Nanobody design against an Agaricales glutathione peroxidase

The target is a glutathione peroxidase from Agaricales: MFPRALYSRLPLHRPRPSSSSFVLSASFFASLFHIQPAASMSVKELVDSAIAENKIAIFSKSWCPYSKKAKALFAEEFPQVQTTIFELDERDDGSAIQEYLLKVSGQRTVPNIFVNGQHVGGSDDVRASFNQGKLAQLVNA

The starting nanobody, numbered sequentially along its chain: QVQLQESGGGLVQAGGSLRLSCAASGNTLSAWLNGWYRQAPGKEREFVAAILVSGTTRYADSVKGRFTISRDNAKNTVYLQMNSLKPEDTAVYYCASGIPIYWGQGTQVTVSS

Predicted structure:
């Protein structure tokens, strides 16, 4: 039985609003309606939150065989732990996310796997960490 | 909570070497130190080197072949051996653990020409 993986919780990337005319009323308007400035959210904020808020976060591409292997490992070995998957090929900001991941982790490639905020790496890395018993320690931490 | 303490920075001539250390203390997380970042004046903090949970190492292109990261799990310490230093390596160096990143206070590295 496969555990249900949650797919992408990152908000849709929006074009930056060119709202220079917005200046006079912006603070009043925002506080009055609790408007989230989604258009100002950076790729950094999206990715950092995704990693911090999810025990298992996999940055993936839906067609990638190595991404599928990584998902299968978590489904089979940690079925009681939710795995959160971000399919970068299904997002307009997918390339920007990969660039940011390269910047902060040193890895551009998918799958790019994080557990409890720690960088596990790619498909071979997660298998190695699992075989060493270190992945289970990190998941259960 | 994890506390990170960098050491080993200083002033060195171009072509020289330094070894930075980062000791982790606090609650017994099996916190896998992510590695090293640096920030030069007027620039954003950038990735330098990482050591993965498996032991695999990764490096920024600008330092590959000159810098070596290693880890001593018994001491909860990560090291950065920096060889063939260049003036452009001048920065505050930070060690980091996890994402969201727990940062140390940084150690200054100054490479004079």

Each effect described here is judged from a predicted complex, so both structures and outcomes are computed, not measured.

Variant 1, L52F, is expected to hurt badly. In the starting design, L52 in CDR2 rests against the target's H119 and D125, whereas the phenylalanine version cannot be placed on the target with confidence. A rigid ring may be too large for the space that leucine fills. The starting design remains the incumbent, the best so far and the base for further edits.

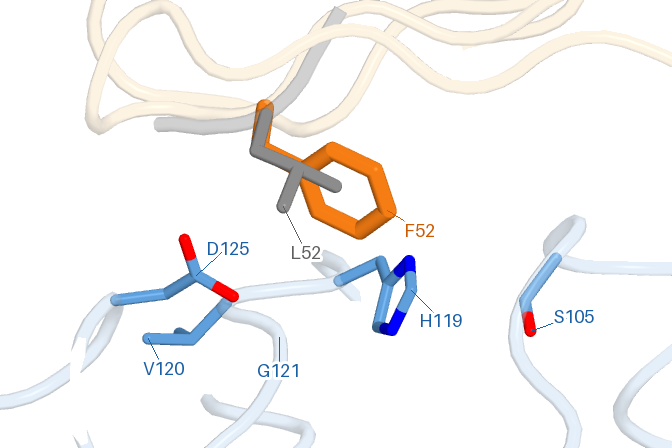
L52F is laid onto the earlier pose near target H119 and D125, with the old side chain gray, the new one orange and the target's residues blue. These views use one predicted model apiece and draw its polar contacts as dashes; some don't hold up in repeat predictions, and the text doesn't count them.

Variant 2 combines A31K/N34Q/I99F, which is expected to help greatly and becomes the incumbent. In CDR1, N34 only grazes the target's H119, while the longer Q34 lies against Q118 and H119 on that target strand, hydrogen bonding to Q118 and the H119 backbone. In CDR3, F99 keeps isoleucine's backbone hydrogen bond with target G117 and its contacts with I51 and F114, but exchanges charged D48 for nonpolar V104, a natural partner for an aromatic ring. Binder position 31 goes from brushing target Q118 to having no stable contact. Q34 and F99 look like the useful edits, though their shares cannot be separated here.

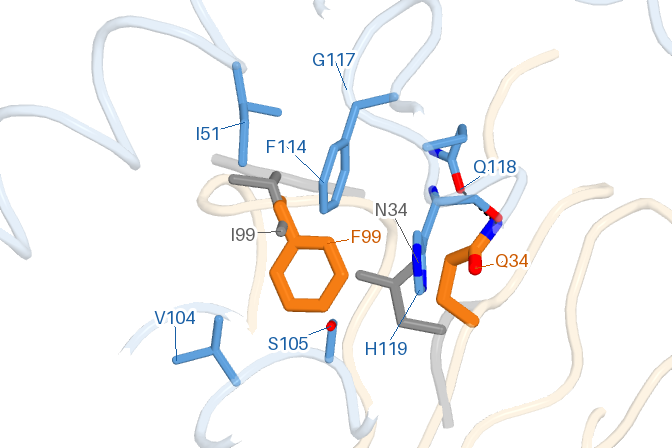
I99F and N34Q are shown with target I51, V104, F114, Q118 and H119.

For variant 3, V53K, the expectation is that it hurts severely, and it is dropped. V53 in CDR2 sits against the target's V120 and K134, and the lysine version has no reliable pose. A plausible reason is that the edit removes a compact nonpolar contact while bringing a positive charge near the target's own lysine.

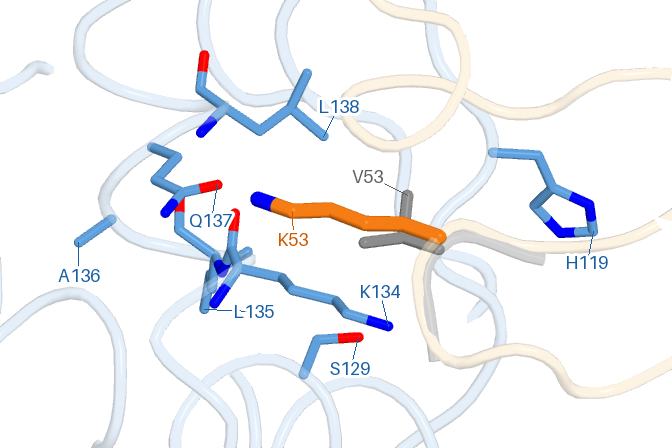
V53K is overlaid on the earlier pose beside target H119, K134 and L138.

P100I, variant 4, is expected to hurt, so the proline stays. This CDR3 residue only skims the target's A52, and isoleucine makes similarly faint contact with target D48 and G117. The contacts do not explain the loss, but proline's restricted backbone may help shape the loop next to the binder's F99.

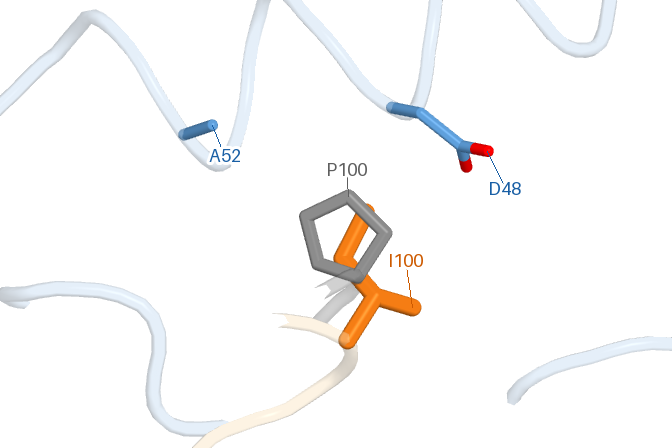
P100I appears with target D48 and A52.

Variant 5 carries L29H/R58M/F99Y and is expected to hurt a great deal. In the incumbent, L29 in CDR1 lies at the fringe of the interface, R58 in CDR2 forms a salt bridge with target D125, and F99 occupies the target's I51, V104 and F114 patch. Methionine cannot keep the salt bridge, and tyrosine brings a hydroxyl toward nonpolar surroundings. Either could matter, but the variant's placement is too uncertain to tell, and none of its edits is kept.

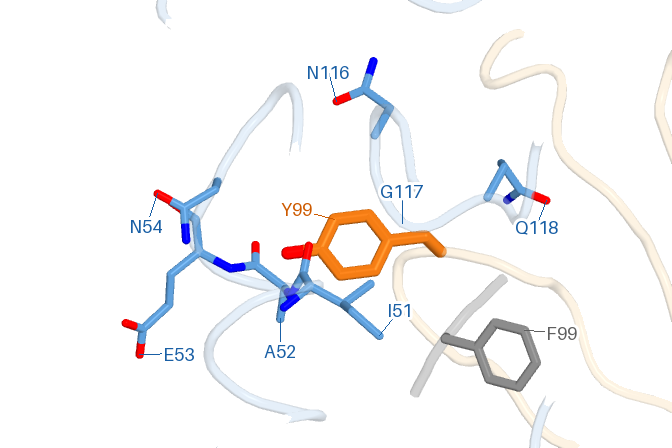
F99Y is superimposed on the earlier pose near target I51, A52, N116 and G117.

Together, the edits of variant 6, T56N/R58D/G98Y, are expected to hurt heavily, and the incumbent stands. The binder's T56 and R58 both engage target D125, by a hydrogen bond and a salt bridge respectively, while G98 in CDR3 lightly touches target G117 and Q118. No dependable pose emerges after the edits. Aspartate at 58 would turn attraction to D125 into repulsion, and tyrosine at 98 may crowd the target strand.

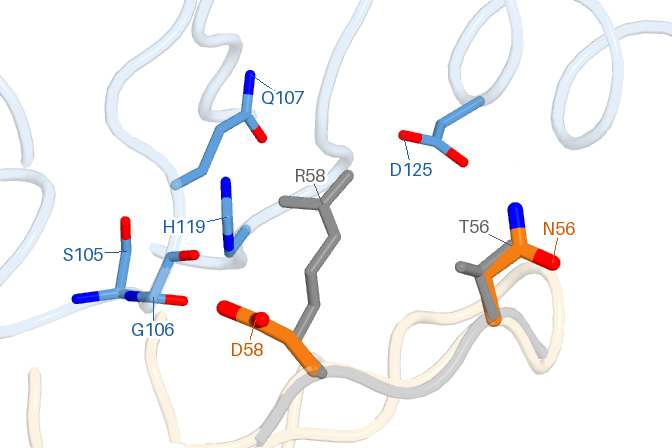
R58D and T56N are laid onto the earlier pose with target Q107, H119 and D125.

Variant 7, G98A/P100F, is expected to hurt sharply and is set aside. Both original CDR3 residues make only glancing contacts, G98 with target G117 and Q118 and P100 with target A52, yet replacing them leaves no convincing complex. They flank the binder's F99, so their distinctive backbone geometry may be what positions that residue.

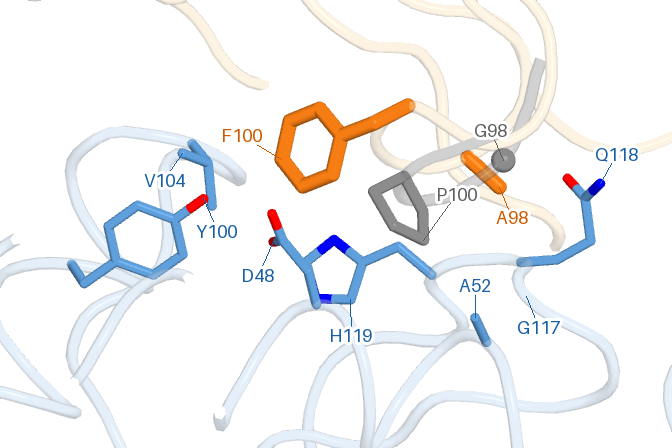
P100F and G98A are shown near target D48, A52, G117 and Q118.

The single edit in variant 8, A50S, is expected to help, giving a new incumbent. A50 in CDR2 has no persistent target contact, and serine just reaches the target's S105, putting a small polar group near another. Elsewhere, the binder's R71 is no longer close to the like charge of target K134. The benefit may come from a subtle shift in how the nanobody sits, since the new contact alone explains little.

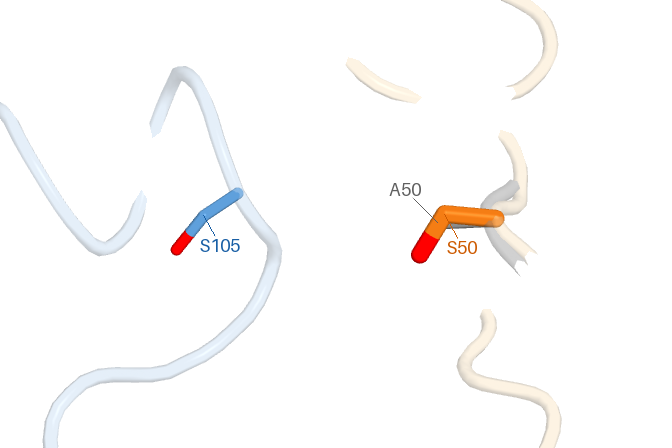
A50S appears beside target S105.

Variant 9, L52F/R58N/F99I, is expected to hurt considerably and is not carried forward. In the incumbent, L52 meets target H119 and D125, F99 covers the nonpolar patch, and R58 both pairs with target D125 and hydrogen bonds to Q107. The edited nanobody has no trustworthy placement. L52F was already damaging alone, so this result says little about the shorter, neutral N58 or the return to I99.

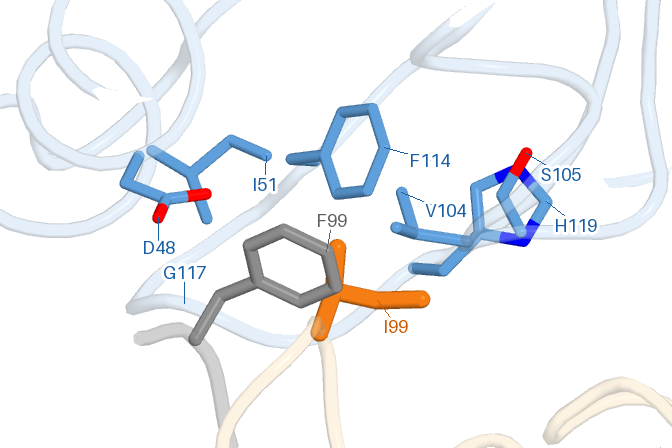
F99I is drawn with target D48, I51, V104 and F114.

With S54Y, variant 10 is expected to hurt badly, and serine is retained. S54 in CDR2 makes backbone hydrogen bonds to S129 and Q132 on a target helix, while the tyrosine version yields no clear binding pose. Tyrosine has the same backbone groups, so the likely problem is its bulk where the loop approaches the helix closely.

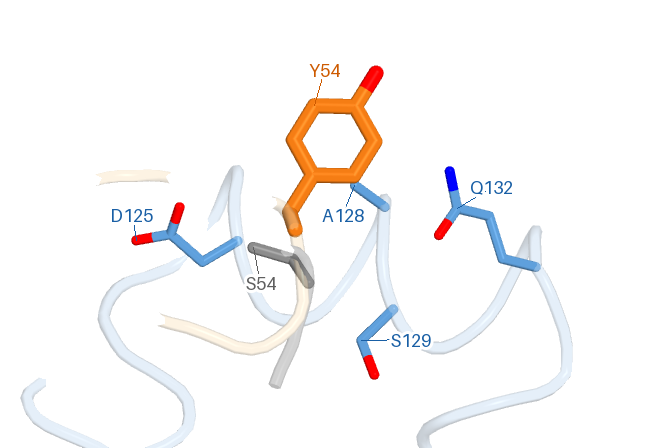
S54Y is shown alongside target D125, A128, S129 and Q132.

Variant 11 pairs L52Y/R58Q, a combination expected to hurt greatly. The contacts of L52 with target H119 and D125, and of R58 with target Q107 and D125, give way to an uncertain pose. Tyrosine probably meets the same space limit as phenylalanine, and glutamine can hydrogen bond but lacks the charge for a salt bridge. The incumbent is unchanged.

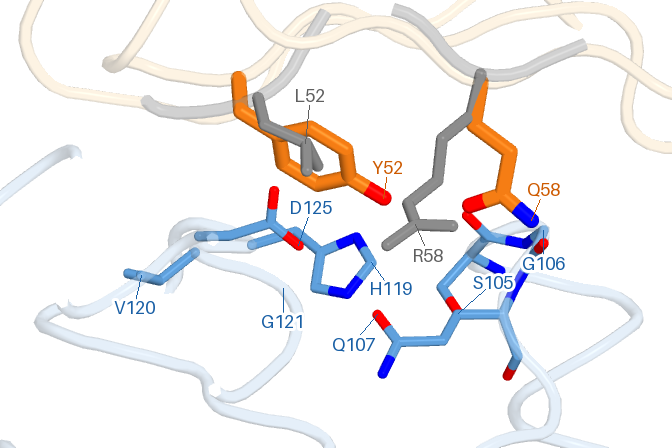
L52Y and R58Q are overlaid on the earlier pose near target Q107, H119 and D125.

L52D/S54N/G98S, variant 12, is expected to hurt severely and is discarded. It does make new hydrogen bonds, including N54 to the target's D125 backbone and S98 to target Q118, and the binder's P100 settles against target D48 and I51. However, D52 replaces leucine's packing with a negative charge next to target D125. R58 also loses target Q107, and F99 loses target F114. The added polar contacts apparently cannot offset the repulsion and lost packing.

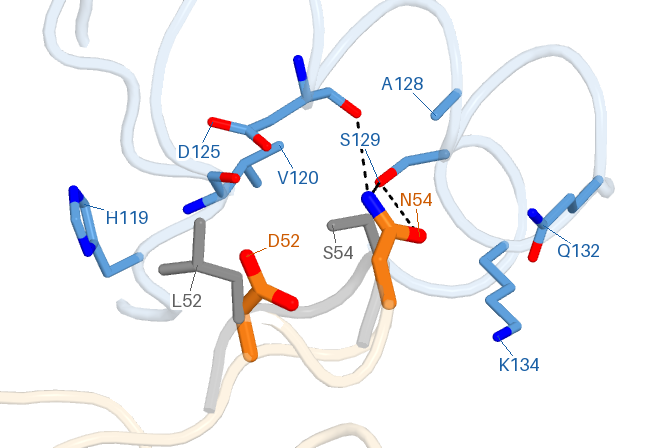
S54N and L52D appear with target H119, D125, S129 and Q132.

Variant 13 makes only R58S, which is expected to hurt a great deal. Arginine's salt bridge to target D125 disappears, as do its hydrogen bond and packing with Q107, and the short serine merely brushes target G106. This isolates position 58 and suggests that losing arginine's reach and charge also contributes to the earlier combined losses. R58 stays.

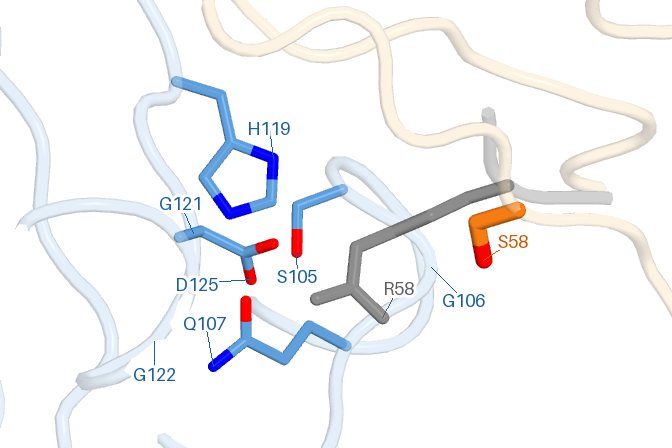
R58S is shown with target G106, Q107 and D125.

In variant 14, W32T/V53S/F99V is expected to hurt heavily, leaving the incumbent in place. W32 in CDR1 lies against target Q118 and L138, whereas threonine hardly reaches Q118. S53 trades valine's packing against target V120 and K134 for hydrogen bonds to S129 and K134, and the binder's S54 loses its own bond to S129. V99 keeps the backbone bond with target G117 but contacts D48 in place of V104. All three edits shed nonpolar surface, a likely shared cause.

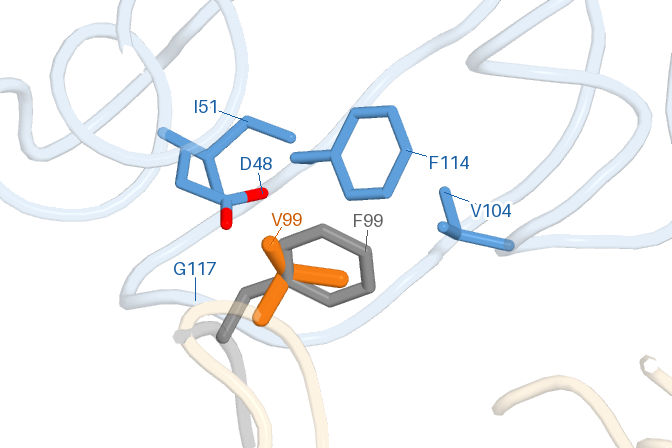
F99V is drawn among target D48, I51, V104, F114 and G117.

Variant 15, S30G/T56S, is expected to help and takes over as the incumbent. T56 has by now only a faint contact with target D125, and the smaller serine restores a hydrogen bond there. In CDR1, S30 has no steady partner, while glycine just touches target L138. Three more hydrogen bonds involving backbone appear, from binder K31, W32 and V53 to target N116, Q118 and H119 respectively, although W32 stops packing against Q118. Glycine's flexibility may let CDR1 settle along the strand, but neither edit is tested alone.

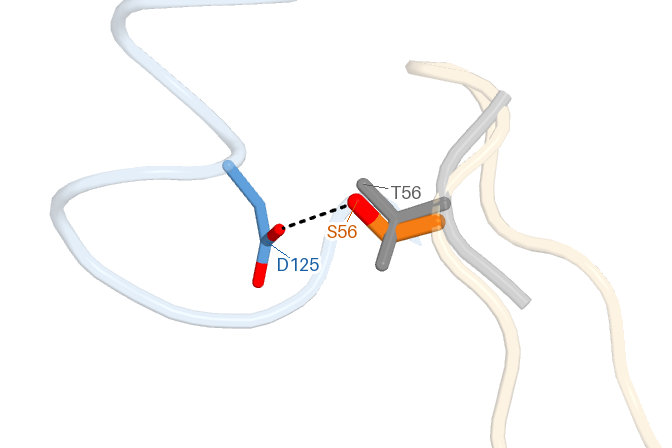
T56S appears next to target D125.

F99M, variant 16, is expected to hurt and is not adopted. Methionine preserves the backbone bond with target G117 and the contacts with I51 and V104, but loses those with S105 and F114. The binder's Q34 regains a hydrogen bond to target Q118, evidently without making up the difference. A broad aromatic ring seems to cover this patch better than a flexible chain.

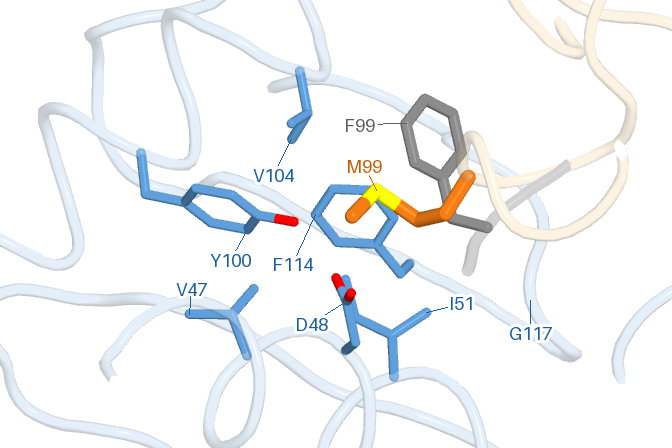
F99M is shown with target I51, V104, F114 and G117.

The best design overall is variant 15, which carries S30G/A31K/N34Q/A50S/T56S/I99F. Its interface is modelled with confidence, and it is predicted to be far better than the starting nanobody.

Its sequence is: QVQLQESGGGLVQAGGSLRLSCAASGNTLGKWLQGWYRQAPGKEREFVASILVSGSTRYADSVKGRFTISRDNAKNTVYLQMNSLKPEDTAVYYCASGFPIYWGQGTQVTVSS

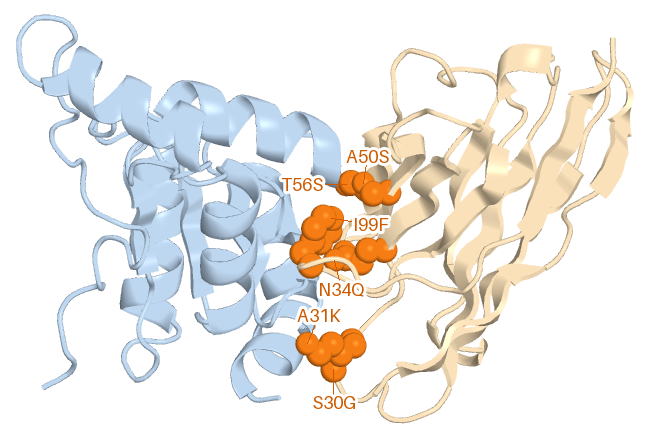
The whole final complex has the target in pale blue and the binder in pale orange, with side chains that differ from the start as orange spheres.

The predictions favor a binder that hydrogen bonds along the target's N116 to H119 stretch and holds the surfaces on either side. Binder K31, W32, Q34, V53, S97 and F99 supply those bonds, largely through backbone groups. On one side, the target's I51, V104 and F114 patch is best served by phenylalanine at binder position 99, among the residues tried. On the other, target D125 calls for a long, positive arginine at 58 and appears to suit a small hydroxyl side chain at 56. Nearby, the binder does best with aliphatic L52 and V53 and with small serines at 50 and 54. Framework residues Y37, E44 and F47 contact target K103 to G106, but no variant tests them.

The predictions disfavor aromatic bulk at binder positions 52 and 54, like charges beside target D125 or K134, and loss of R58. They also favor keeping P100 and, on the weaker evidence of combined edits, W32 and G98. Extra hydrogen bonds are not expected to help when they come at the cost of nonpolar packing.